# Tuning an antibody against an anti-sigma-factor antagonist

A phenylalanine sits in a loop of our target, an anti-sigma-factor antagonist from Methanomicrobiales, beside helices that mix hydrophobic, polar and charged side chains. The binder facing this site is an antibody Fv. Every structure and binding outcome here comes from prediction, and none has been measured.

Target sequence: MALCTVREKGDCLIVTLPVSLDHVEAMALEKELREYVAREPKALLCDMSGSEYISSSGLRVFLAIGKKAKESHVHFGVFALTKFVDHIISMTGFTQIIAIYDTEEAAVRAVSRL

Starting design: VH: QVQLVQSGAEVKKPGESVKVSCKASGYTFTLYLMHWVRQAPGQGLEWMGWINPWDGKTQYNEKFKGRVTITADKSTSTAYMELSSLRSEDTAVYYCARGNLDLDYWGQGTTVTVSS VL: DIQMTQSPSSLSASVGDRVTITCKASQNIMDWLAWYQQKPGKAPKLLISSASDLESGVPSRFSGSGSGTDFTLTISSLQPEDFATYFCQQVLGSHRTFGQGTKVEIK

This is the structural model for those sequences.
Amino acid sequence: MALCTVREKGDCLIVTLPVSLDHVEAMALEKELREYVAREPKALLCDMSGSEYISSSGLRVFLAIGKKAKESHVHFGVFALTKFVDHIISMTGFTQIIAIYDTEEAAVRAVSRL
Amino acid sequence: QVQLVQSGAEVKKPGESVKVSCKASGYTFTLYLMHWVRQAPGQGLEWMGWINPWDGKTQYNEKFKGRVTITADKSTSTAYMELSSLRSEDTAVYYCARGNLDLDYWGQGTTVTVSS
Amino acid sequence: DIQMTQSPSSLSASVGDRVTITCKASQNIMDWLAWYQQKPGKAPKLLISSASDLESGVPSRFSGSGSGTDFTLTISSLQPEDFATYFCQQVLGSHRTFGQGTKVEIK
């Protein structure tokens, strides 16, 4: 059973993440996201509007996916973060790997200019 | 075959500065934070700070009151830690360690001895 | 800053013993905790990430558990090479604070 829902919008794959990303879900999430990166879209964007927090296991998935995406020339970003999740990602210094956007519209617009 | 190779041991007097280097190889240097951690003789590990080699952003342990400066040279894949106004309690082994969260690879350590 | 308190500070054990080391955080850190092993004269070695995930090459006798504020490292059957000092570290806050360490000595 897939953890995520996926849709296309412009040149982007947009993936809606589950509410909670614990250890078990992180392993399945990494597998799903690797498959999306392998399609080599212009961008892979994660909708985090339903995600209330992120475990360290969940963040490691984003780091692994972001590094793989960079190797494959796929833009990787997240949007609609809670204040807490935004703070964590920002404090880890990973913004060169994981682009952060306020809204889906801002993210898609940024990708169109790539 | 990730490797972090540090510069050699240093003997310093109080009030002087020390600059330790950490040469990274076997991975993309700009994709990982580089941390500095020290360990006084018989003591635990003390986190000093990190640098993001991509943009030069740093975070420091406030205990060092601005005495520590961490830098990185992307062209040589080398991180540096400079500790100024040395005191005898700064005698320790200084480690570089890579990691965006936990520290999965460590340098061999650099012994800094501060004595009169 | 988030403070990490380990207990005990040292313990003596025999080969084959089950060893338990605890680590307590001053605030909720969820699963943002790592465990390290350090042998004399050597750099620390990462054992466990995310409180319970064994690093590649780490023997299965090591396990980590806990979340929130209370964490445990367990060695199910102590081996001669396991006599070392063990450190926890929180990786949630901007300071990546270590516990003070637990020295595991031969009895």
């Amino acid at each position: 059973m897939a953890l995520c829902t996926v849709r296309e919008k412009g040149d982007c794959l947009i993936v809606t993440l589950p509410v909670s990303l614990d250890h078990v879900e992180a392993m399945a999430l990494e597998k799903e996201l690797r498959e999306y990166v392998a399609r080599e879209p212009k961008a892979l964007l994660c909708d985090m509007s339903g995600s209330e927090y992120i475990s360290s296991s969940g963040l490691r998935v984003f780091l692994a996916i972001g590094k793989k995406a960079k190797e494959s020339h796929v833009h990787f970003g997240v949007f609609a973060l809670t204040k807490f999740v935004d703070h964590i990602i920002s404090m880890t210094g990973f913004t060169q790997i994981i682009a952060i956007y306020d809204t889906e519209e801002a993210a898609v617009r940024a990708v169109s200019r790539l | 075959q990730v490797q972090l190779v540090q510069s050699g041991a240093e003997v310093k007097k109080p009030g002087e500065s020390v600059k330790v280097s950490c040469k990274a190889s076997g991975y993309t240097f700009t994709l990982y934070l580089m941390h500095w951690v020290r360990q006084a003789p018989g003591q635990g590990l003390e986190w000093m700070g990190w640098i993001n080699p991509w943009d030069g952003k740093t975070q420091y342990n406030e205990k060092f009151k601005g005495r520590v400066t961490i830098t990185a040279d992307k062209s040589t894949s080398t991180a540096y830690m400079e500790l100024s106004s040395l005191r005898s309690e700064d005698t320790a082994v200084y480690y570089c360690a890579r990691g965006n969260l936990d520290l999965d690879y460590w340098g061999q350590g650099t012994t800094v001895t501060v004595s009169s | 800053d988030i403070q990490m308190t380990q207990s005990p500070s040292s313990l003596s054990a025999s080969v084959g013993d089950r060893v338990t080391i605890t680590c307590k955080a001053s605030q909720n850190i969820m699963d943002w905790l790592a465990w390290y092993q350090q042998k004399p004269g050597k750099a620390p070695k990462l054992l466990i990430s995310s409180a319970s995930d064994l690093e590649s090459g780490v023997p299965s006798r090591f396990s980590g558990s806990g979340s929130g504020t209370d964490f445990t490292l367990t060695i199910s059957s102590l081996q001669p090479e396991d006599f070392a000092t063990y450190f926890c570290q929180q990786v949630l806050g901007s300071h990546r604070t270590f516990g003070q360490g637990t020295k595991v000595e031969i009895k």

Binder residues are tagged HC (heavy chain) or LC (light chain), and untagged residues belong to the target. Numbering runs sequentially along each chain. Each variant is compared with the parent, meaning the best design so far.

1. What does HC Y32→E + LC D31→E + LC S94→R do? HC Y32 hydrogen-bonds to K67, LC D31 lies against S55 and hydrogen-bonds to S56, and LC S94 grazes M91. The variant is a better predicted binder and becomes the parent. HC E32 forms a salt bridge with K67, LC E31 still reaches S55 and the S56 backbone, and LC R94 brushes S90 and M91. Elsewhere, LC E55 pairs with R60. Matching the lysine with an acid plausibly helps, but no single mutation can take the credit.

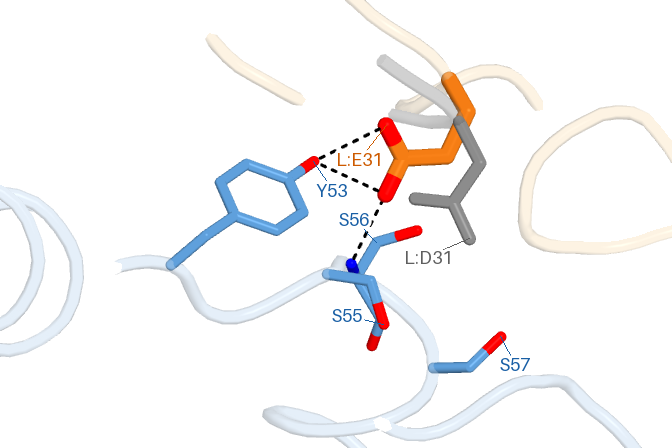
LC D31→E near S55, S56 and S57, with the old side chain gray, the new one orange and target residues blue. Each close-up shows one of several predicted models, with close polar atoms joined by dashes; only those that persist from model to model count as bonds in the text.

2. Does branching matter in HC L101→I? This CDR-H3 leucine rests against R60 and L63. The prediction is essentially unchanged, so the parent stays. Isoleucine keeps those neighbors and adds S56 and L59, a reminder that touching more residues need not improve a design.

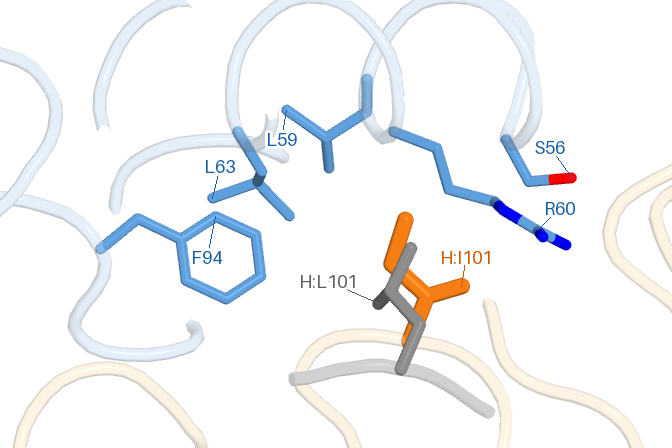
HC L101→I among S56, L59, R60, L63 and F94.

3. What about HC D55→Y, at a CDR-H2 aspartate with no consistent target contact? The result is a large predicted loss, and the antibody can no longer be placed reliably on the target. The contacts do not explain why.

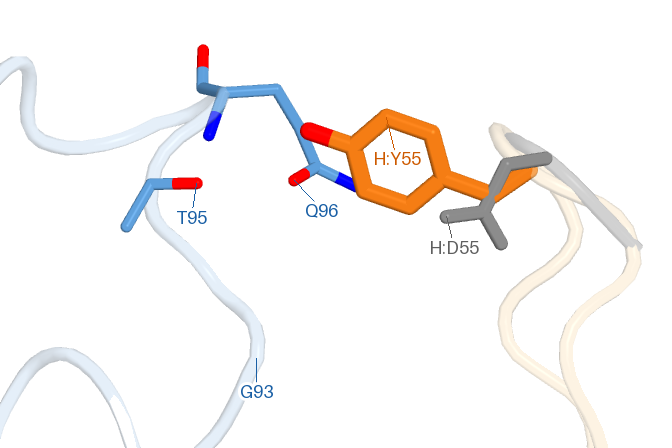
HC D55→Y, overlaid on the parent's pose, near G93, T95 and Q96.

4. How does HC L31→P + HC D102→R + LC D53→E fare? HC L31 touches K67 and K70, HC D102 forms a salt bridge with R60, and LC D53 hydrogen-bonds to H23 and S57. The variant scores far below the parent, with no trustworthy model of the complex. An arginine facing R60 would turn attraction into repulsion, and proline might distort CDR-H1, but their effects cannot be separated here.

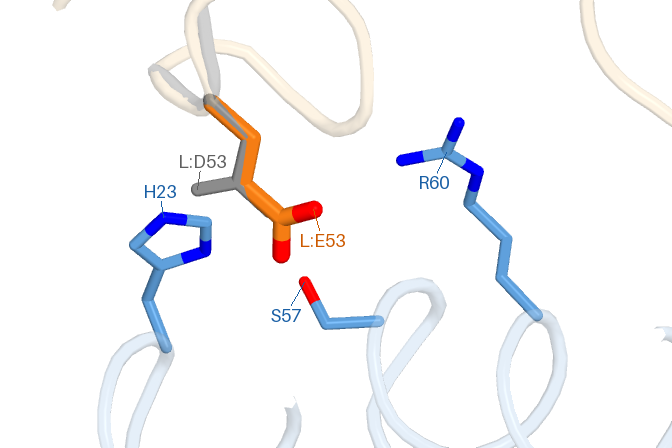
LC D53→E, overlaid on the parent's pose, near H23, S57 and R60.

5. What happens with HC L101→F, which puts an aromatic ring where leucine meets R60 and L63? It is a much poorer predicted binder, and its placement is uncertain. Phenylalanine is hydrophobic like leucine and isoleucine, so its size or flat shape is the likely problem.

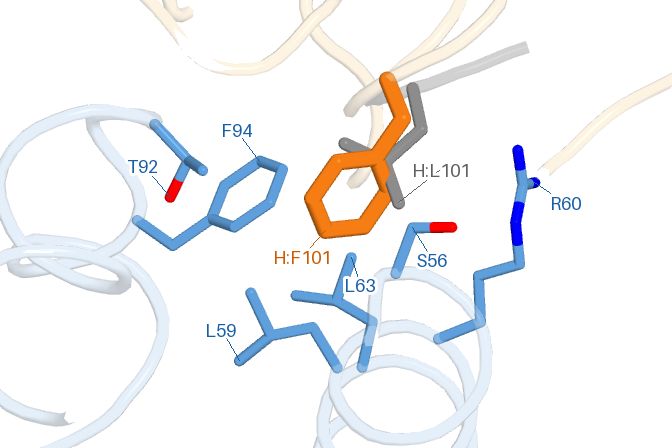
HC L101→F with L59, R60, L63 and F94 nearby.

6. And HC L101→Y, which offers the leucine's partners, R60 and L63, a ring with a hydroxyl? The predicted effect is strongly negative, and no dependable binding arrangement emerges. A possible hydrogen bond apparently cannot make up for the bulk of the ring.

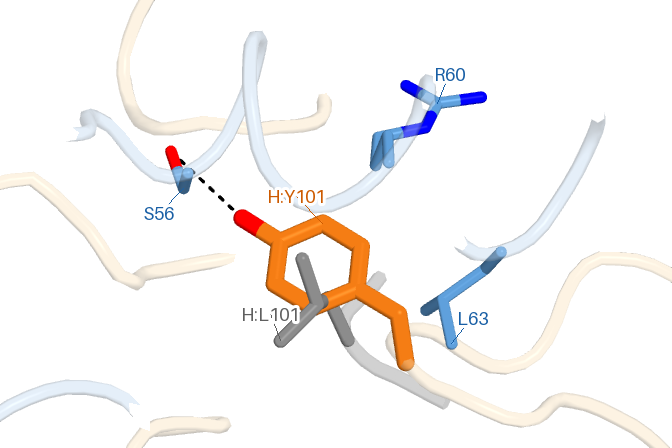
HC L101→Y beside S56, R60 and L63.

7. What does adding a charge through HC N100→D do? This CDR-H3 asparagine lies against F94, the loop phenylalanine. The variant comes out far ahead in the prediction and is carried forward. Aspartate keeps F94, adds L63 and forms a salt bridge with K67, although LC E55 lets go of R60. The old and new side chains are nearly the same size, so pairing with the lysine is the likeliest source of the gain.

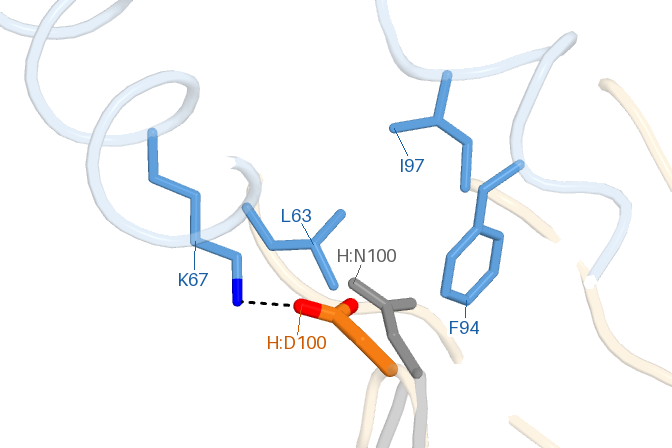
HC N100→D among L63, K67, F94 and I97.

8. Where does HC L31→I + HC W54→R + LC D53→W lead? HC L31 now touches K67, K70 and E71, HC W54 leans on K70, and LC D53 only skims H23 and S57. The predicted loss is large. HC I31 is left with a backbone hydrogen bond to K67, HC R54 lies against K70, and LC W53 meets H23. Meanwhile, HC D100 loses F94 and LC L92 loses I88. Looser packing and a positive charge beside K70 could both contribute, though neither is tested alone.

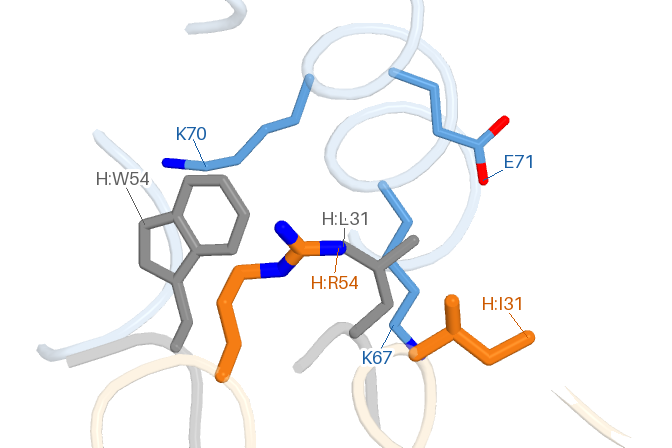
HC L31→I + HC W54→R alongside K67, K70 and E71.

9. How does the site respond to the polar swap HC L101→Q? In the current parent, the leucine contacts R60 and F94. The variant falls far behind in the prediction. Glutamine hardly reaches R60, the antibody shifts, and HC L33 and HC D100 both come away from F94. This position seems to need a medium-sized aliphatic side chain to keep its neighbors seated.

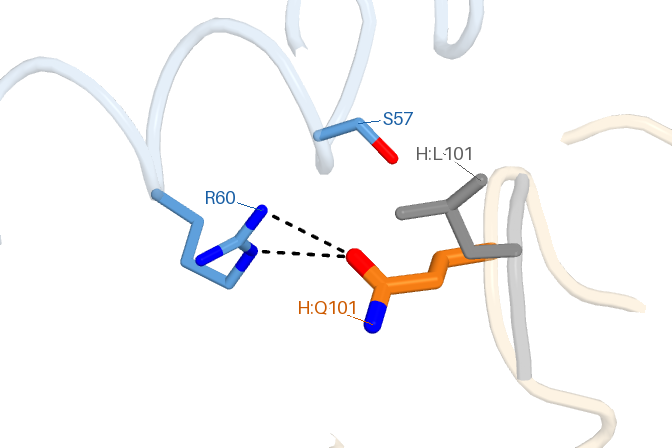
HC L101→Q near S57 and R60, with the parent overlaid on the variant's pose.

10. What comes of a smaller aromatic, LC W32→F? The CDR-L1 tryptophan covers S55, S56, L59, I88 and T92. This is a predicted gain, and the variant becomes the parent. Phenylalanine keeps all those partners except T92, while HC L101 regains L63. The smaller ring may let the surrounding interface settle more comfortably.

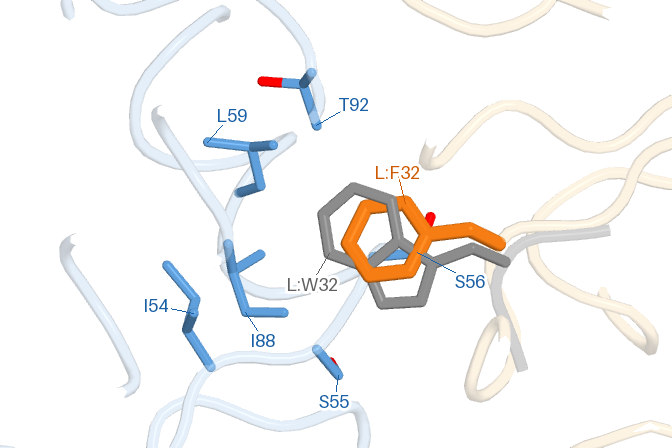
LC W32→F among S55, S56, L59, I88 and T92.

11. Does LC D53→I make a difference where the CDR-L2 aspartate just grazes S57? The variant scores about level with the parent and is not kept. Isoleucine makes only glancing contact with H23 and S57, suggesting that neither side chain contributes much here.

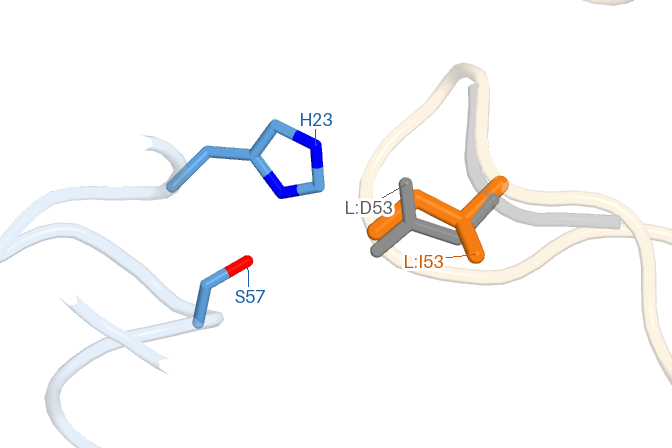
LC D53→I next to H23 and S57.

12. What is the effect of LC L92→D? This CDR-L3 leucine nestles against I88 and M91, and its backbone hydrogen-bonds to that of T92. The variant is a far poorer predicted binder, with no reliable docked structure. Burying a carboxylate against these hydrophobic side chains would probably strip away its water with little in return.

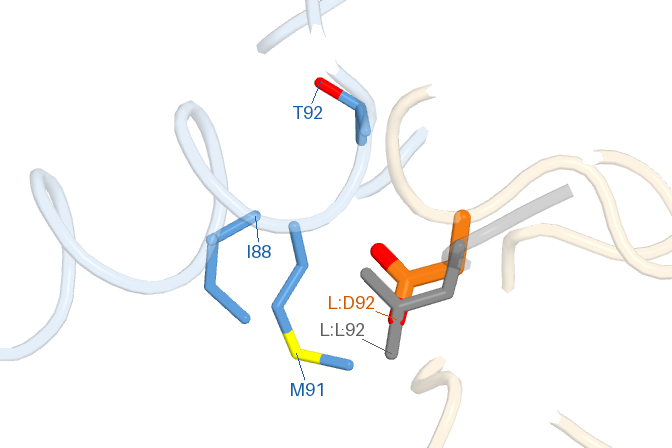
LC L92→D, overlaid on the parent's pose, near I88, M91 and T92.

13. What follows from trimming a side chain with LC E31→A? The glutamate lies along S55 and S56 and hydrogen-bonds to the S56 backbone. The predicted effect is negative. Alanine scarcely reaches S56, and HC L101 loses L63. Both aspartate and glutamate can accept a hydrogen bond from the target backbone here, and alanine's inability to do so likely explains the loss.

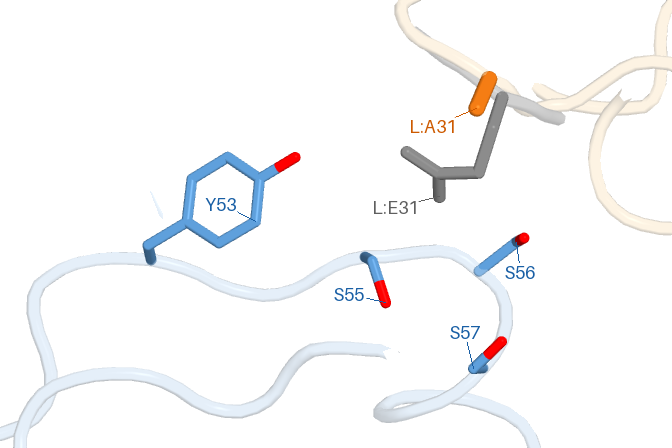
LC E31→A beside Y53, S55, S56 and S57.

14. How does LC M30→L compare, given that the methionine touches Y53, F84 and I88? The prediction shows no clear change, and methionine stays. Leucine retains only I88, so the contacts with the aromatic residues appear to add little.

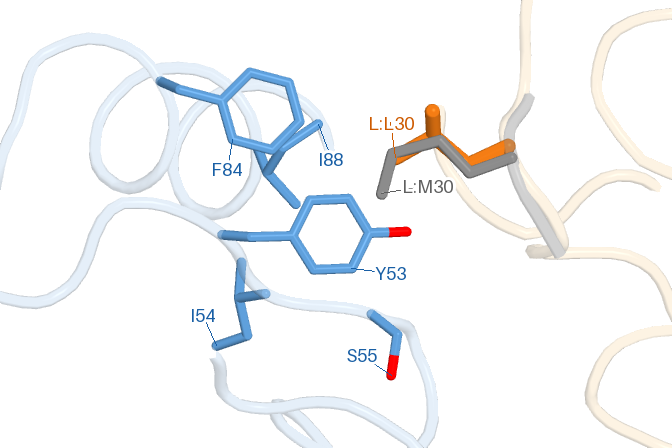
LC M30→L near Y53, F84 and I88.

15. What if LC F32→I replaces the ring lying over S55, S56, L59 and I88 with a branched chain? The variant scores far below the parent. Isoleucine touches only S56, and across the interface HC L33, HC D100 and HC L101 all lose F94. Since tryptophan and phenylalanine both reach L59 and I88, an aromatic ring here may help position the whole antibody.

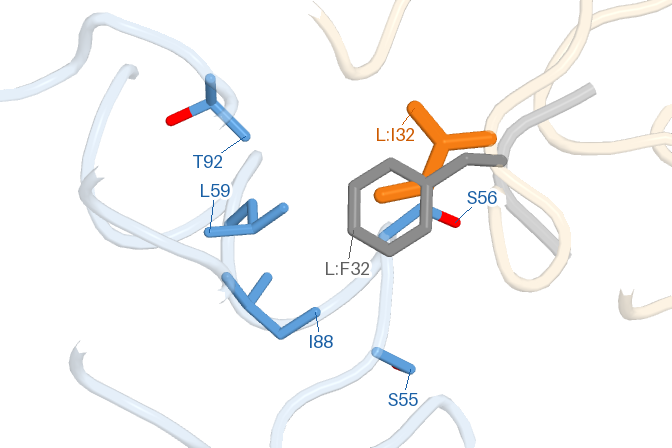
LC F32→I with S55, S56, L59 and I88 around it.

16. What does extra bulk do in HC L31→W? This CDR-H1 leucine rests on K70 and E71. The variant comes out behind in the prediction. Tryptophan keeps E71 but trades K70 for K67, and HC L101 loses L63. The large ring may nudge the heavy chain out of its preferred fit.

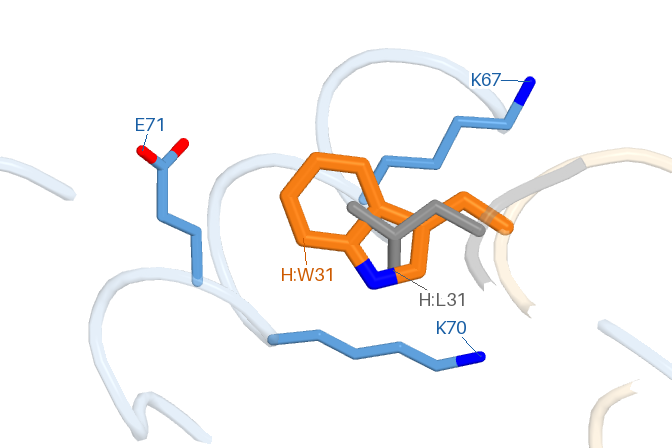
HC L31→W alongside K67, K70 and E71.

17. How does HC D100→A play out? The aspartate contacts L63 and F94 and pairs with K67. A large predicted loss follows. Alanine still touches F94, but L63 and the salt bridge are gone, and HC L101 slips off R60. Asparagine and alanine both fare much worse than aspartate, which strengthens the case for a negative charge here.

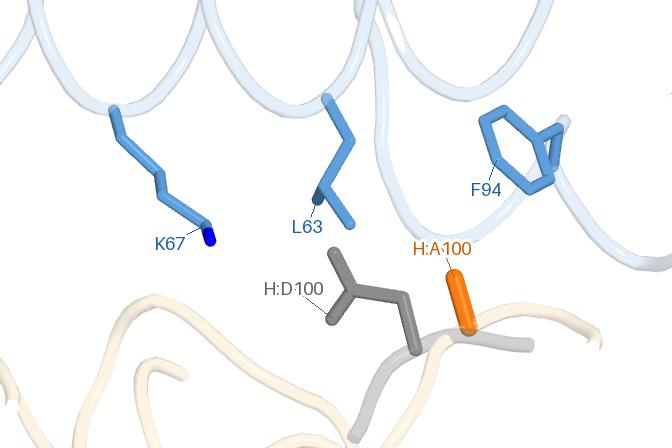
HC D100→A near L63, K67 and F94.

18. What does LC L92→F change, where leucine meets I88 and M91 and bonds to T92 through the backbone? It is a poorer predicted binder. Phenylalanine preserves all of these interactions, so the contacts offer no explanation. Leucine may simply suit the shape of this hydrophobic patch better.

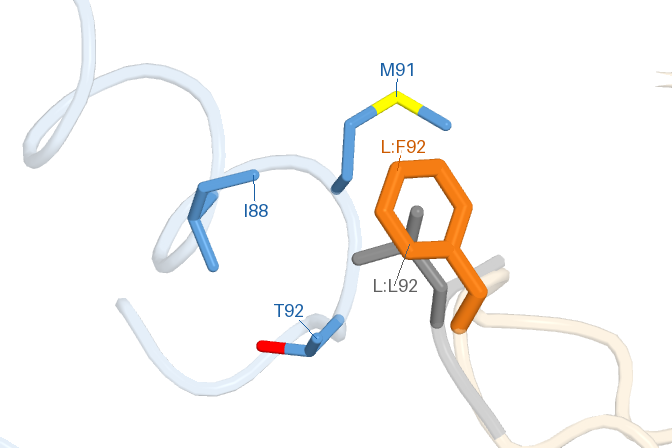
LC L92→F beside I88, M91 and T92.

The best design overall is variant 10, which carries HC Y32→E + HC N100→D + LC D31→E + LC W32→F + LC S94→R. It is a far better predicted binder than the starting antibody, and its interface is modelled with confidence.

Final design: VH: QVQLVQSGAEVKKPGESVKVSCKASGYTFTLELMHWVRQAPGQGLEWMGWINPWDGKTQYNEKFKGRVTITADKSTSTAYMELSSLRSEDTAVYYCARGDLDLDYWGQGTTVTVSS VL: DIQMTQSPSSLSASVGDRVTITCKASQNIMEFLAWYQQKPGKAPKLLISSASDLESGVPSRFSGSGSGTDFTLTISSLQPEDFATYFCQQVLGRHRTFGQGTKVEIK

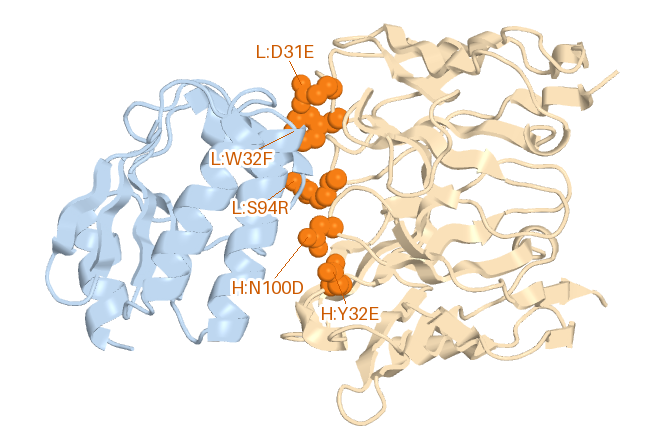
The final complex, with the target pale blue, the binder pale orange and side chains that differ from the start as orange spheres.

So what does this target want from a binder? The predictions favor acids facing its basic residues. The clearest case is HC D100 at K67. HC E32 also pairs with K67, and HC D102 with R60, although neither position is tested alone. At the S56 backbone, a hydrogen-bond acceptor such as LC E31 is preferred to alanine.

On the hydrophobic surface, the predictions favor carefully sized side chains. HC L101, which joins HC L33 and HC D100 around F94, tolerates isoleucine as a substitute. LC F32 supplies an aromatic ring over L59 and I88, and LC L92 fits against I88 and M91 while CDR-L3 hydrogen-bonds to the target backbone.

The predictions argue against neutralizing HC D100, giving HC L101 a ring or a polar amide, swapping LC F32 for an aliphatic residue, making LC L92 acidic or aromatic, and enlarging HC L31 to tryptophan. They also favor keeping HC D55 over tyrosine, even though that aspartate makes no lasting contact with the target.